The antibody Fv covered a patch of large ribosomal subunit protein eL20 in which the face of a helix lay beside a strand and its flanking loops. This surface mixed hydrophobic and charged side chains with exposed backbone. All structures and binding effects described here were computed, and none is an experimental observation.

Target sequence: MKAYRASGTFRSGKRDQPFTLDLVAEDDTDAENRVFSNFGSRHGTPRRFVRIESLETINPSKSTAPVVVAHFRGSATSEEE

Starting design: VH: QVQLVQSGAEVKKPGSSVKVSCKASGGPVNFRNASWVRQAPGQGLEWMGWINYHLGEPNYAQKFQGRVIITADESSNTAYMELNSLKSEDTAVYYCAKIEQIIWIRGGVKEKEIKIIWGQGTMVTVSS VL: DIVLTQTPLSLPVSLGDQASISCRSSQSLLHVKGSTYFHWYLQKPGQSPKLLIYKVSNRASGVPDRFSGSGSGTDFTLKISRVEAEDLGVYFCSQFSRGPRSTFGAGTKLELK

Folding the sequences together gives this model.
């Protein structure tokens, strides 16, 4: 499992809105699928209205996203920044 | 939209070092990698190395291992390439480049487009 | 390392001619995930390279349909159906199928007879 940072745009109303999303995934393909699913569940955005413009692995310690913190620290107690 | 602007031309003496900058604009958060490629006069393109800005882990061509240092400053959206112990053979135009992969879904099918953005090039001349 | 061998190195043409440039890879560029990261660039005098064709056969934005790419595995071809003055310059093939490391062909100079 690796930490990823995805960015791009999604359609909100009549305009495209930028996004940045940190997530945990096994590989690039899994990361892509999780990004598209995230916008469906959180924003109600159909997959065809999401564009991933960047997808890169990141150092998990540079993320404050709850899912990244929870996975890479492995406990309720945080000991790494 | 994303543009790469490199530092200006430099004239250097053998044995010295050069540090070329490459600043990205128009997309400050999401396209934080850089490849460095050089081209000697009348010659082809030669890959020198690459960095993912977030990981801070460069990857160098064997030819340049030990002489090249590729770094990035995420806060200024700028990559740097430093080449040490310069020789006359290092006279070249030095380019930074970014590879973008844009991914979307159309009719249930995932599509991937490759875009490659080049800086304008930085001429480095090494002479006595 | 993967070596890309371009032929010809110099291609003299008249405007309106068809042009064909070949690039051969020392190793197959087929990838487990099914994409072949093989590309063509044009570099005009005094300019940075510009992407023409990505992933073997896809034209980059703004590239005229007189440019086409084809091939698979180790053998790749760029064709120009009718050469125009703006097409003159040096054409490079490139690949990055094995991680971040890129390699380039030596270039093919498309020039007037």
């Amino acid at each position: 499992m690796k930490a990823y940072r995805a960015s791009g745009t999604f359609r909100s109303g009549k305009r495209d809105q930028p996004f940045t999303l940190d997530l945990v995934a096994e590989d690039d393909t899994d990361a892509e699928n999780r990004v598209f699913s995230n916008f469906g569940s959180r924003h109600g955005t159909p997959r065809r209205f999401v564009r991933i413009e960047s997808l890169e692995t990141i150092n998990p310690s540079k993320s404050t996203a709850p899912v990244v913190v929870a996975h890479f620290r492995g406990s309720a107690t945080s000991e790494e920044e | 939209q994303v543009q790469l602007v490199q530092s200006g031309a430099e004239v250097k003496k053998p044995g010295s070092s050069v540090k070329v900058s490459c600043k990205a604009s128009g997309g400050p958060v999401n396209f934080r990698n850089a490849s460095w490629v050089r081209q000697a006069p009348g010659q082809g393109l030669e890959w020198m190395g690459w960095i993912n800005y977030h990981l801070g882990e460069p990857n160098y061509a064997q030819k340049f291992q030990g002489r090249v240092i590729i770094t990035a400053d995420e806060s200024s959206n700028t990559a740097y390439m430093e080449l040490n112990s310069l020789k006359s053979e290092d006279t070249a135009v030095y380019y930074c480049a970014k590879i973008e992969q844009i991914i979307w879904i159309r009719g249930g099918v995932k599509e991937k487009e490759i875009k490659i953005i080049w800086g304008q090039g930085t001429m480095v001349t090494v002479s006595s | 390392d993967i070596v890309l061998t371009q032929t010809p190195l110099s291609l003299p043409v008249s405007l309106g001619d068809q042009a064909s440039i070949s690039c051969r890879s020392s190793q197959s560029l087929l990838h487990v995930k099914g994409s072949t990261y093989f590309h063509w660039y044009l570099q005009k005098p005094g300019q940075s390279p510009k992407l023409l064709i990505y992933k073997v056969s896809n034209r980059a934005s703004g590239v005229p349909d007189r440019f086409s790419g084809s091939g698979s595995g180790t053998d790749f071809t760029l064709k120009i159906s009718r050469v125009e003055a703006e097409d003159l310059g040096v054409y490079f093939c490139s690949q990055f199928s094995r991680g971040p490391r890129s390699t380039f062909g030596a270039g093919t100079k498309l020039e007037l007879k």

Binder residues are marked HC (heavy chain) or LC (light chain) and numbered sequentially along each chain; unmarked residues belong to the target. Each variant was compared with the baseline, the best design up to that point, beginning with the starting design.

## Variant 1: CDR-H2 and CDR-H3

Incorporating HC Leu55Phe + HC Ile102Leu was predicted to reduce affinity. HC Leu55 had rested against Thr57 and Ile58, whereas phenylalanine lay against Ile58 and Asn59. HC position 102 remained peripheral. The binder shifted and HC Asn52 lost its hydrogen bond to the Thr57 backbone, perhaps to accommodate the larger ring.

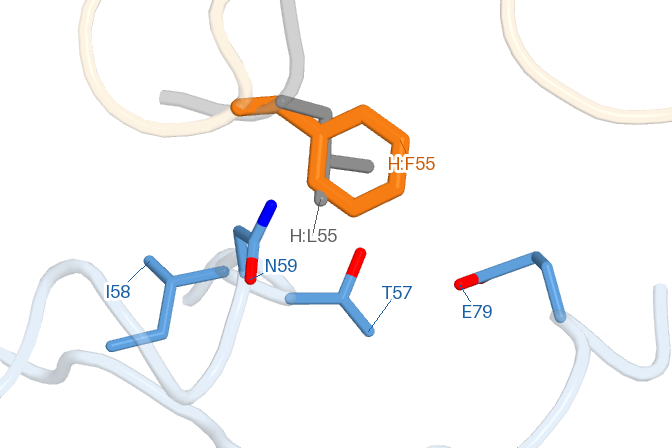
HC Leu55Phe near Thr57, Ile58 and Asn59, with the old side chain gray, the new one orange and target residues blue. Dashes in these pictures mark polar contacts in a single prediction; only those that persist from model to model count as bonds in the text.

## Variant 2: CDR-H1 and CDR-H3

HC Phe31Tyr + HC Arg32Ala + HC Ile103Tyr was predicted to be a much weaker binder, with no reliable docking geometry. The CDR-H1 residues had made little contact, but HC Ile103 had nestled among Glu32, Phe36 and Ile52, hydrogen bonding backbone to backbone with Ile52. Tyrosine may have fitted this site poorly.

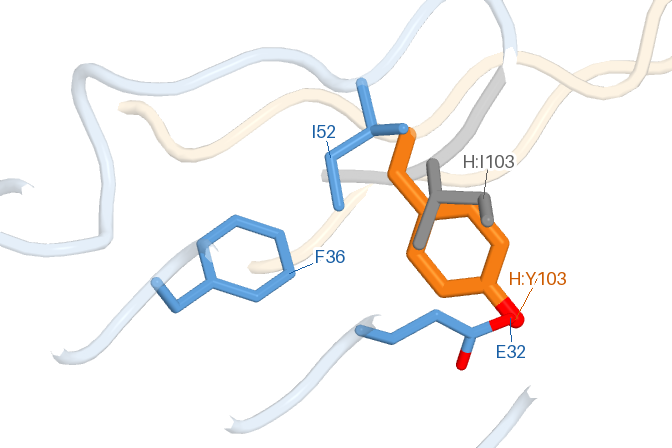
HC Ile103Tyr overlaid on the baseline pose, with Glu32, Phe36 and Ile52.

## Variant 3: Charges in two loops

HC Asn52Lys + HC Lys112Asp appeared strongly detrimental to modelled binding, and the complex could not be placed reliably. The mutations replaced the asparagine that bonded to the Thr57 backbone and reversed a charge that had paired with Glu32. Their effects could not be separated.

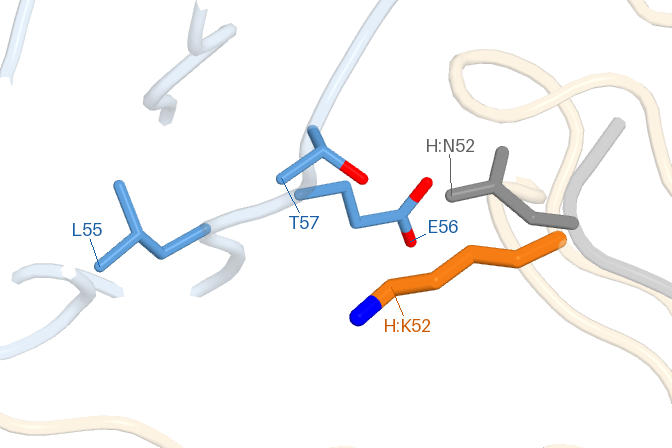
HC Asn52Lys overlaid on the baseline pose, with Leu55, Glu56 and Thr57.

## Variant 4: CDR-H1 and CDR-H2

Incorporating HC Arg32Met + HC His54Asn raised predicted affinity, and this variant became the baseline. HC Asn54 kept the histidine's contact with Ile58 and added a hydrogen bond to Glu56, a plausible source of the gain, since an amide can donate to a carboxylate. HC Met32, like the arginine, only grazed Glu56.

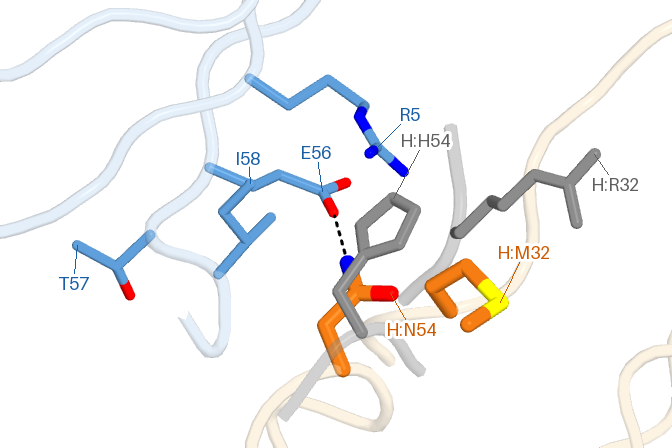
HC His54Asn and HC Arg32Met near Arg5, Glu56, Thr57 and Ile58.

## Variant 5: Adjacent isoleucines

Relative to the new baseline, HC Ile102Val + HC Ile103Tyr was expected to bind far more weakly, and its orientation was uncertain. HC Ile102 had merely brushed Ile52, so suspicion fell again on tyrosine at the closely packed HC position 103.

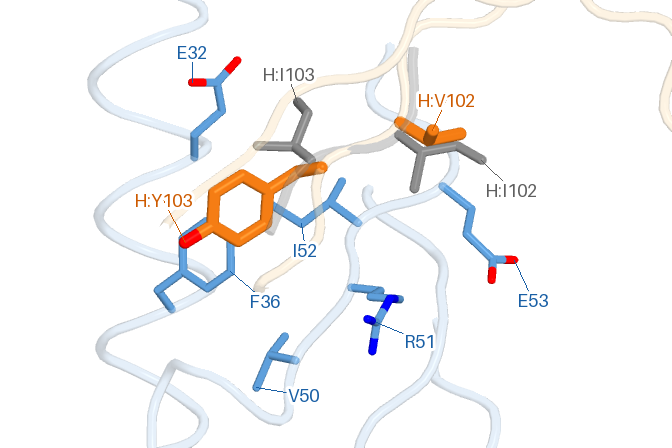
HC Ile103Tyr and HC Ile102Val overlaid on the baseline pose, with Glu32, Phe36 and Val50 to Glu53.

## Variant 6: Side-chain size in two loops

HC Asn52Ser + HC Ile103Trp + HC Trp104Met appeared highly unfavorable for predicted binding, yielding no dependable complex. Serine may have been too short to preserve the hydrogen bonds to Thr57, and tryptophan too bulky beside Phe36. The indole of HC Trp104, which had lain against Arg51, was also removed.

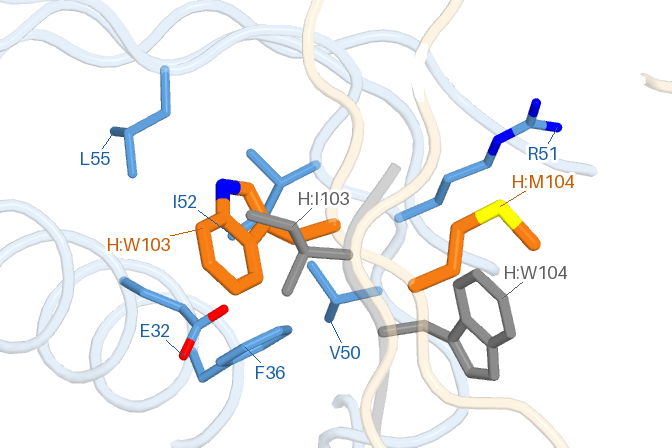
HC Ile103Trp and HC Trp104Met near Glu32, Phe36, Arg51 and Ile52.

## Variant 7: Both chains

Incorporating HC Leu55Phe + HC Lys110Leu + LC Lys33His sharply reduced predicted affinity and left the binding mode unresolved. Leucine could form neither the salt bridge to Glu32 nor the hydrogen bond to Asn33 made by HC Lys110. Phenylalanine beside Ile58 may have added to the loss; LC Lys33 had scarcely reached Asp27.

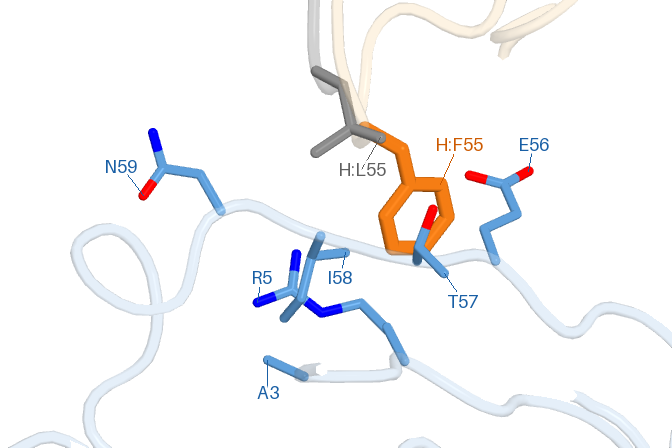
HC Leu55Phe overlaid on the baseline pose, with Glu56, Thr57, Ile58 and Asn59.

## Variant 8: Along CDR-H3

HC Trp104His + HC Ile105Tyr + HC Lys112Arg was predicted to be a stronger binder and was carried forward. HC Tyr105 retained the isoleucine's packing against Phe36 and Arg47 and gained a hydrogen bond to Arg47. HC His104 still met Arg51, and HC Arg112 still paired with Glu32. An aromatic ring could suit the flat phenyl and guanidinium groups nearby, although its contribution was not isolated.

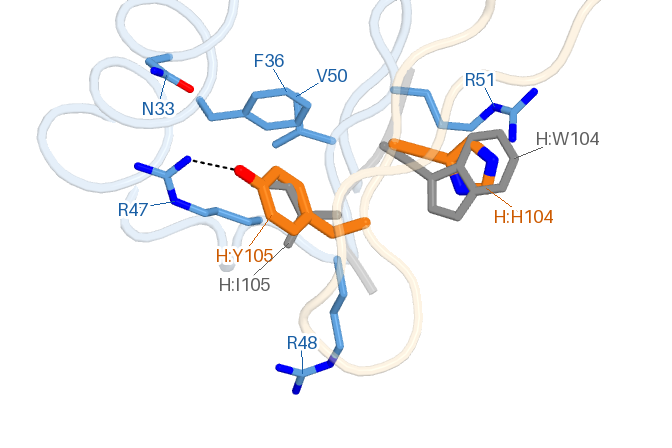
HC Ile105Tyr and HC Trp104His near Phe36, Arg47 and Arg51.

## Variant 9: Three heavy-chain loops

HC Asn33Ile + HC Asn52Asp + HC Ile103Val appeared very damaging to computed binding, and no credible arrangement emerged. In this baseline the asparagines only lightly touched Glu56 and Thr57, respectively. Valine may have underfilled the site between Phe36 and Ile52, while aspartate brought negative charge toward an already acidic region.

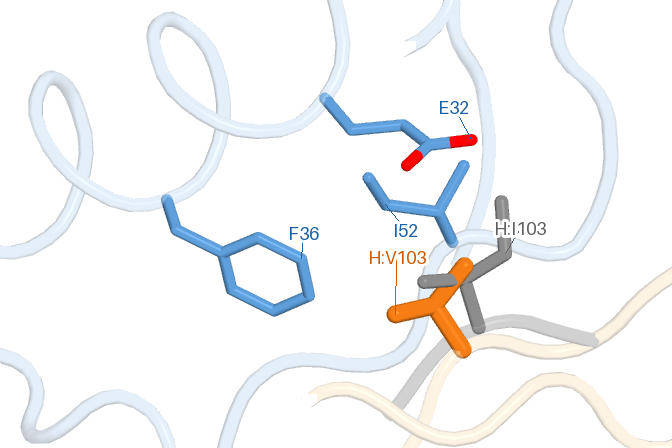
HC Ile103Val overlaid on the baseline pose, with Glu32, Phe36 and Ile52.

## Variant 10: Facing the helix

Incorporating HC Ile103Leu + HC Lys110His was predicted to lower affinity greatly. Leucine preserved the isoleucine's contacts, but HC His110 settled against Phe36, giving up the bonds to Glu32 and Asn33. HC Tyr105 lost its Phe36 packing and Arg47 hydrogen bond while gaining contact with Arg48, and HC His104 no longer packed against Arg51. The changes thus seemed to disturb the wider loop.

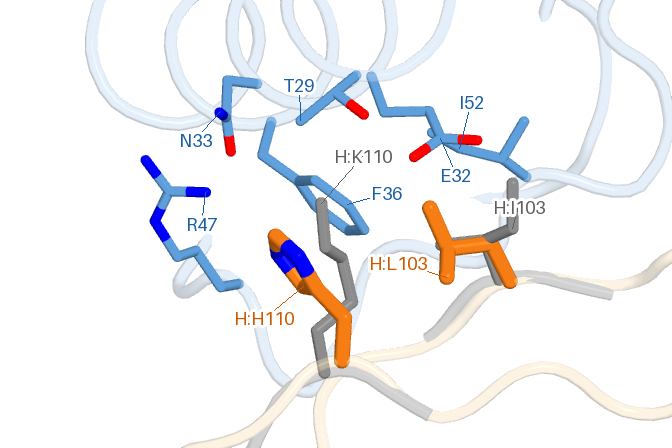
HC Ile103Leu and HC Lys110His near Glu32, Asn33, Phe36 and Ile52.

## Variant 11: CDR-H3 and CDR-L1

HC Ile103Leu + LC Lys33Ser was modelled as a far weaker binder, without a trustworthy pose. LC Lys33 had hydrogen bonded to Thr29, probably beyond the reach of serine. The recurrence of leucine suggested that branching, as well as volume, mattered at HC position 103.

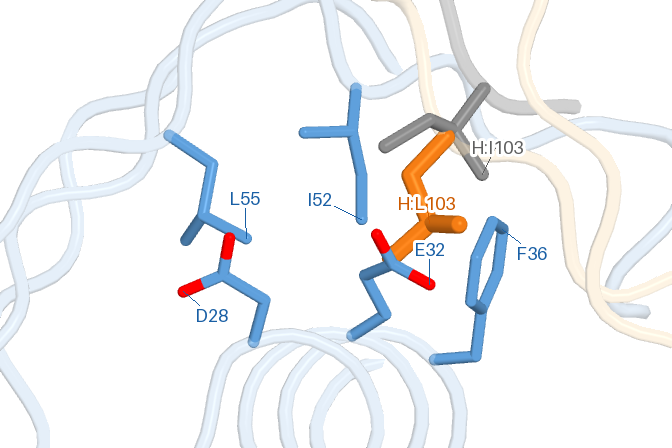
HC Ile103Leu overlaid on the baseline pose, with Glu32, Phe36 and Ile52.

## Variant 12: Polar groups in CDR-H3

HC Glu100Asn + HC Gln101Lys + HC Tyr105Phe appeared inconsequential for predicted binding, and the baseline was retained. HC positions 100 and 101 stayed in marginal contact near Glu53. Phenylalanine maintained the packing against Phe36 and Arg47 without the hydrogen bond, suggesting that the tyrosine hydroxyl was dispensable.

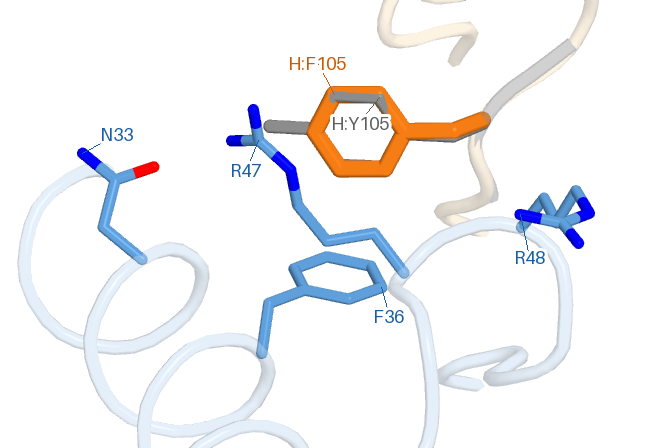
HC Tyr105Phe near Asn33, Phe36, Arg47 and Arg48.

## Variant 13: Charge and branching in CDR-H3

Incorporating HC Gln101Arg + HC Ile103Leu + HC Arg112Asn caused a large fall in predicted affinity. HC Leu103 kept its backbone bond to Ile52 but no longer packed against Phe36. The salt bridge from HC position 112 to Glu32 disappeared, as did HC Ile102 packing against Glu53. HC Arg101 remained peripheral, and a new hydrogen bond from HC Asn30 to Ser54 evidently did not compensate.

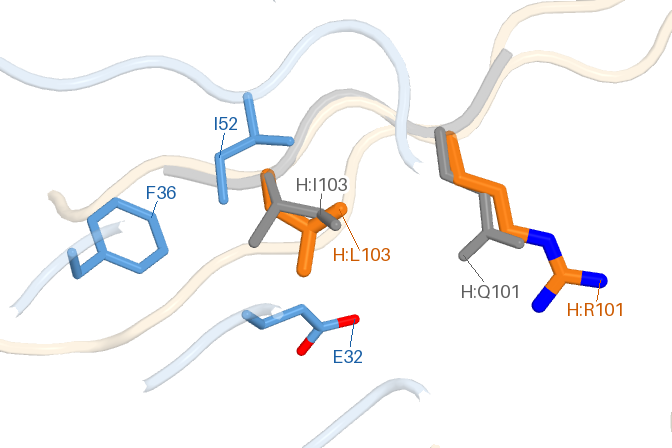
HC Ile103Leu and HC Gln101Arg with Glu32, Phe36 and Ile52.

## Variant 14: Redistributing charge

HC Gly56Asp + HC Gln101Lys + HC Arg112Asp was predicted to bind more strongly and became the baseline. Neither aspartate made lasting target contact, and HC Lys101 only skimmed Glu32, Ile52 and Glu53. HC Asn54 regained its hydrogen bond to Glu56, but the HC Arg112 salt bridge to Glu32 and the HC His104 packing against Arg51 were lost. These contacts did not readily explain the gain. They did suggest that losing the positive charge at HC position 112 was not the main problem in variants 3 and 13.

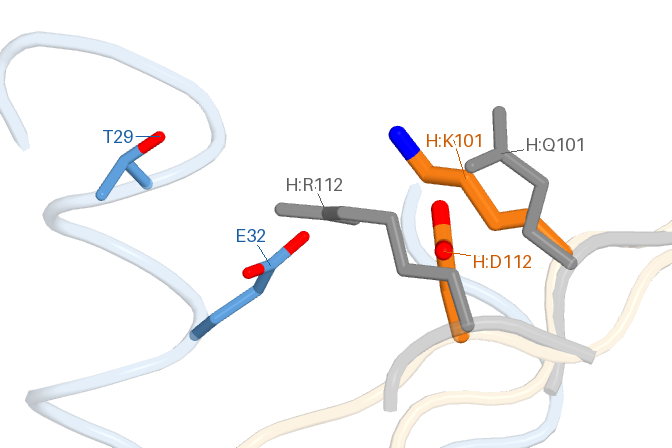
HC Gln101Lys and HC Arg112Asp with Thr29 and Glu32.

## Variant 15: Charges in CDR-H1 and CDR-H3

HC Asn33Lys + HC His104Glu + HC Tyr105Asp appeared detrimental to predicted binding. The new side chains formed salt bridges with Glu56, Arg51 and Arg47, respectively, replacing hydrogen bonds at Glu56 and Arg47 and a slight contact at Arg51. However, HC Asn52 lost its bond to the Thr57 backbone, and HC Asn54 its bond to Glu56. The ion pairs may not have repaid these losses and the cost of desolvating aspartate against Phe36.

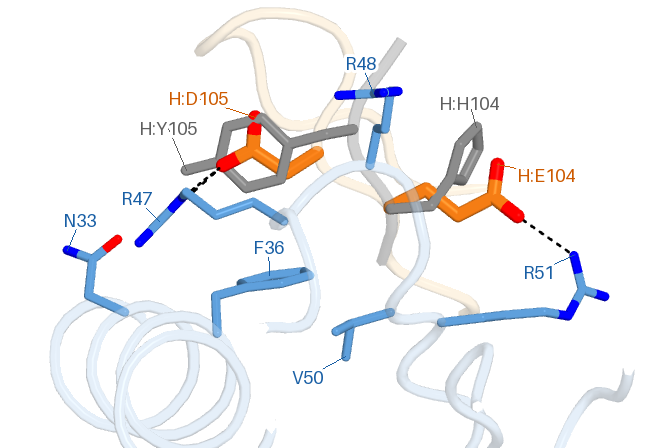
HC Tyr105Asp and HC His104Glu near Phe36, Arg47 and Arg51.

## Variant 16: Adjacent isoleucines revisited

Incorporating HC Ile102Val + HC Ile103Tyr into this later baseline markedly reduced predicted affinity. Valine still met Glu53, and tyrosine kept the isoleucine's contacts while extending to Leu55. HC Glu113 gained a salt bridge to Arg51, but HC Asn52 lost its hydrogen bonds to Thr57 and HC Leu55 no longer packed against Asn59. The larger ring may have been accommodated at the expense of CDR-H2.

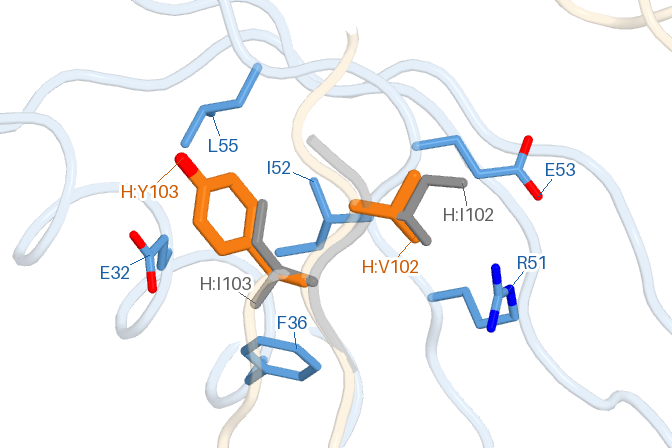
HC Ile103Tyr and HC Ile102Val near Glu32, Phe36, Ile52, Glu53 and Leu55.

## Requirements of the eL20 surface

Variant 14 was the best design overall, accumulating HC Arg32Met + HC His54Asn + HC Gly56Asp + HC Gln101Lys + HC Trp104His + HC Ile105Tyr + HC Lys112Asp. It was predicted to bind far better than the starting design, although confidence in its interface was only moderate.

Final design: VH: QVQLVQSGAEVKKPGSSVKVSCKASGGPVNFMNASWVRQAPGQGLEWMGWINYNLDEPNYAQKFQGRVIITADESSNTAYMELNSLKSEDTAVYYCAKIEKIIHYRGGVKEDEIKIIWGQGTMVTVSS VL: DIVLTQTPLSLPVSLGDQASISCRSSQSLLHVKGSTYFHWYLQKPGQSPKLLIYKVSNRASGVPDRFSGSGSGTDFTLKISRVEAEDLGVYFCSQFSRGPRSTFGAGTKLELK

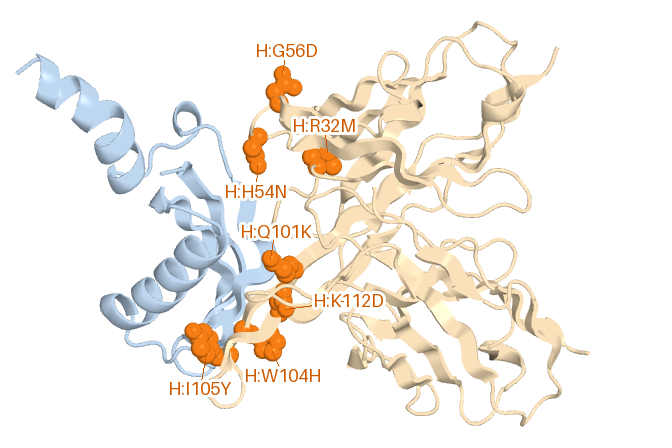
The final complex, with the target pale blue, the binder pale orange and side chains differing from the start as orange spheres.

The predictions favored isoleucine at HC position 103, packed among Glu32, Phe36 and Ile52 and bonded to the Ile52 backbone. Every variant replacing it fared far worse, although each carried other mutations. They also favored an aromatic ring at HC position 105 against Phe36 and Arg47, and lysine at HC position 110 to engage Glu32 and Asn33.

Along Glu56 to Asn59, the preferred pattern was small amides at HC positions 33, 52 and 54 for hydrogen bonding, with leucine at HC position 55 for packing. HC Lys98 also paired with Glu56 in the final model, whereas HC Lys115 lay near the like charge of Arg51, an untested liability. The predictions argued against reshaping HC Ile103, enlarging HC Leu55, replacing HC Lys110, or adding salt bridges at the expense of the CDR-H2 hydrogen bonds.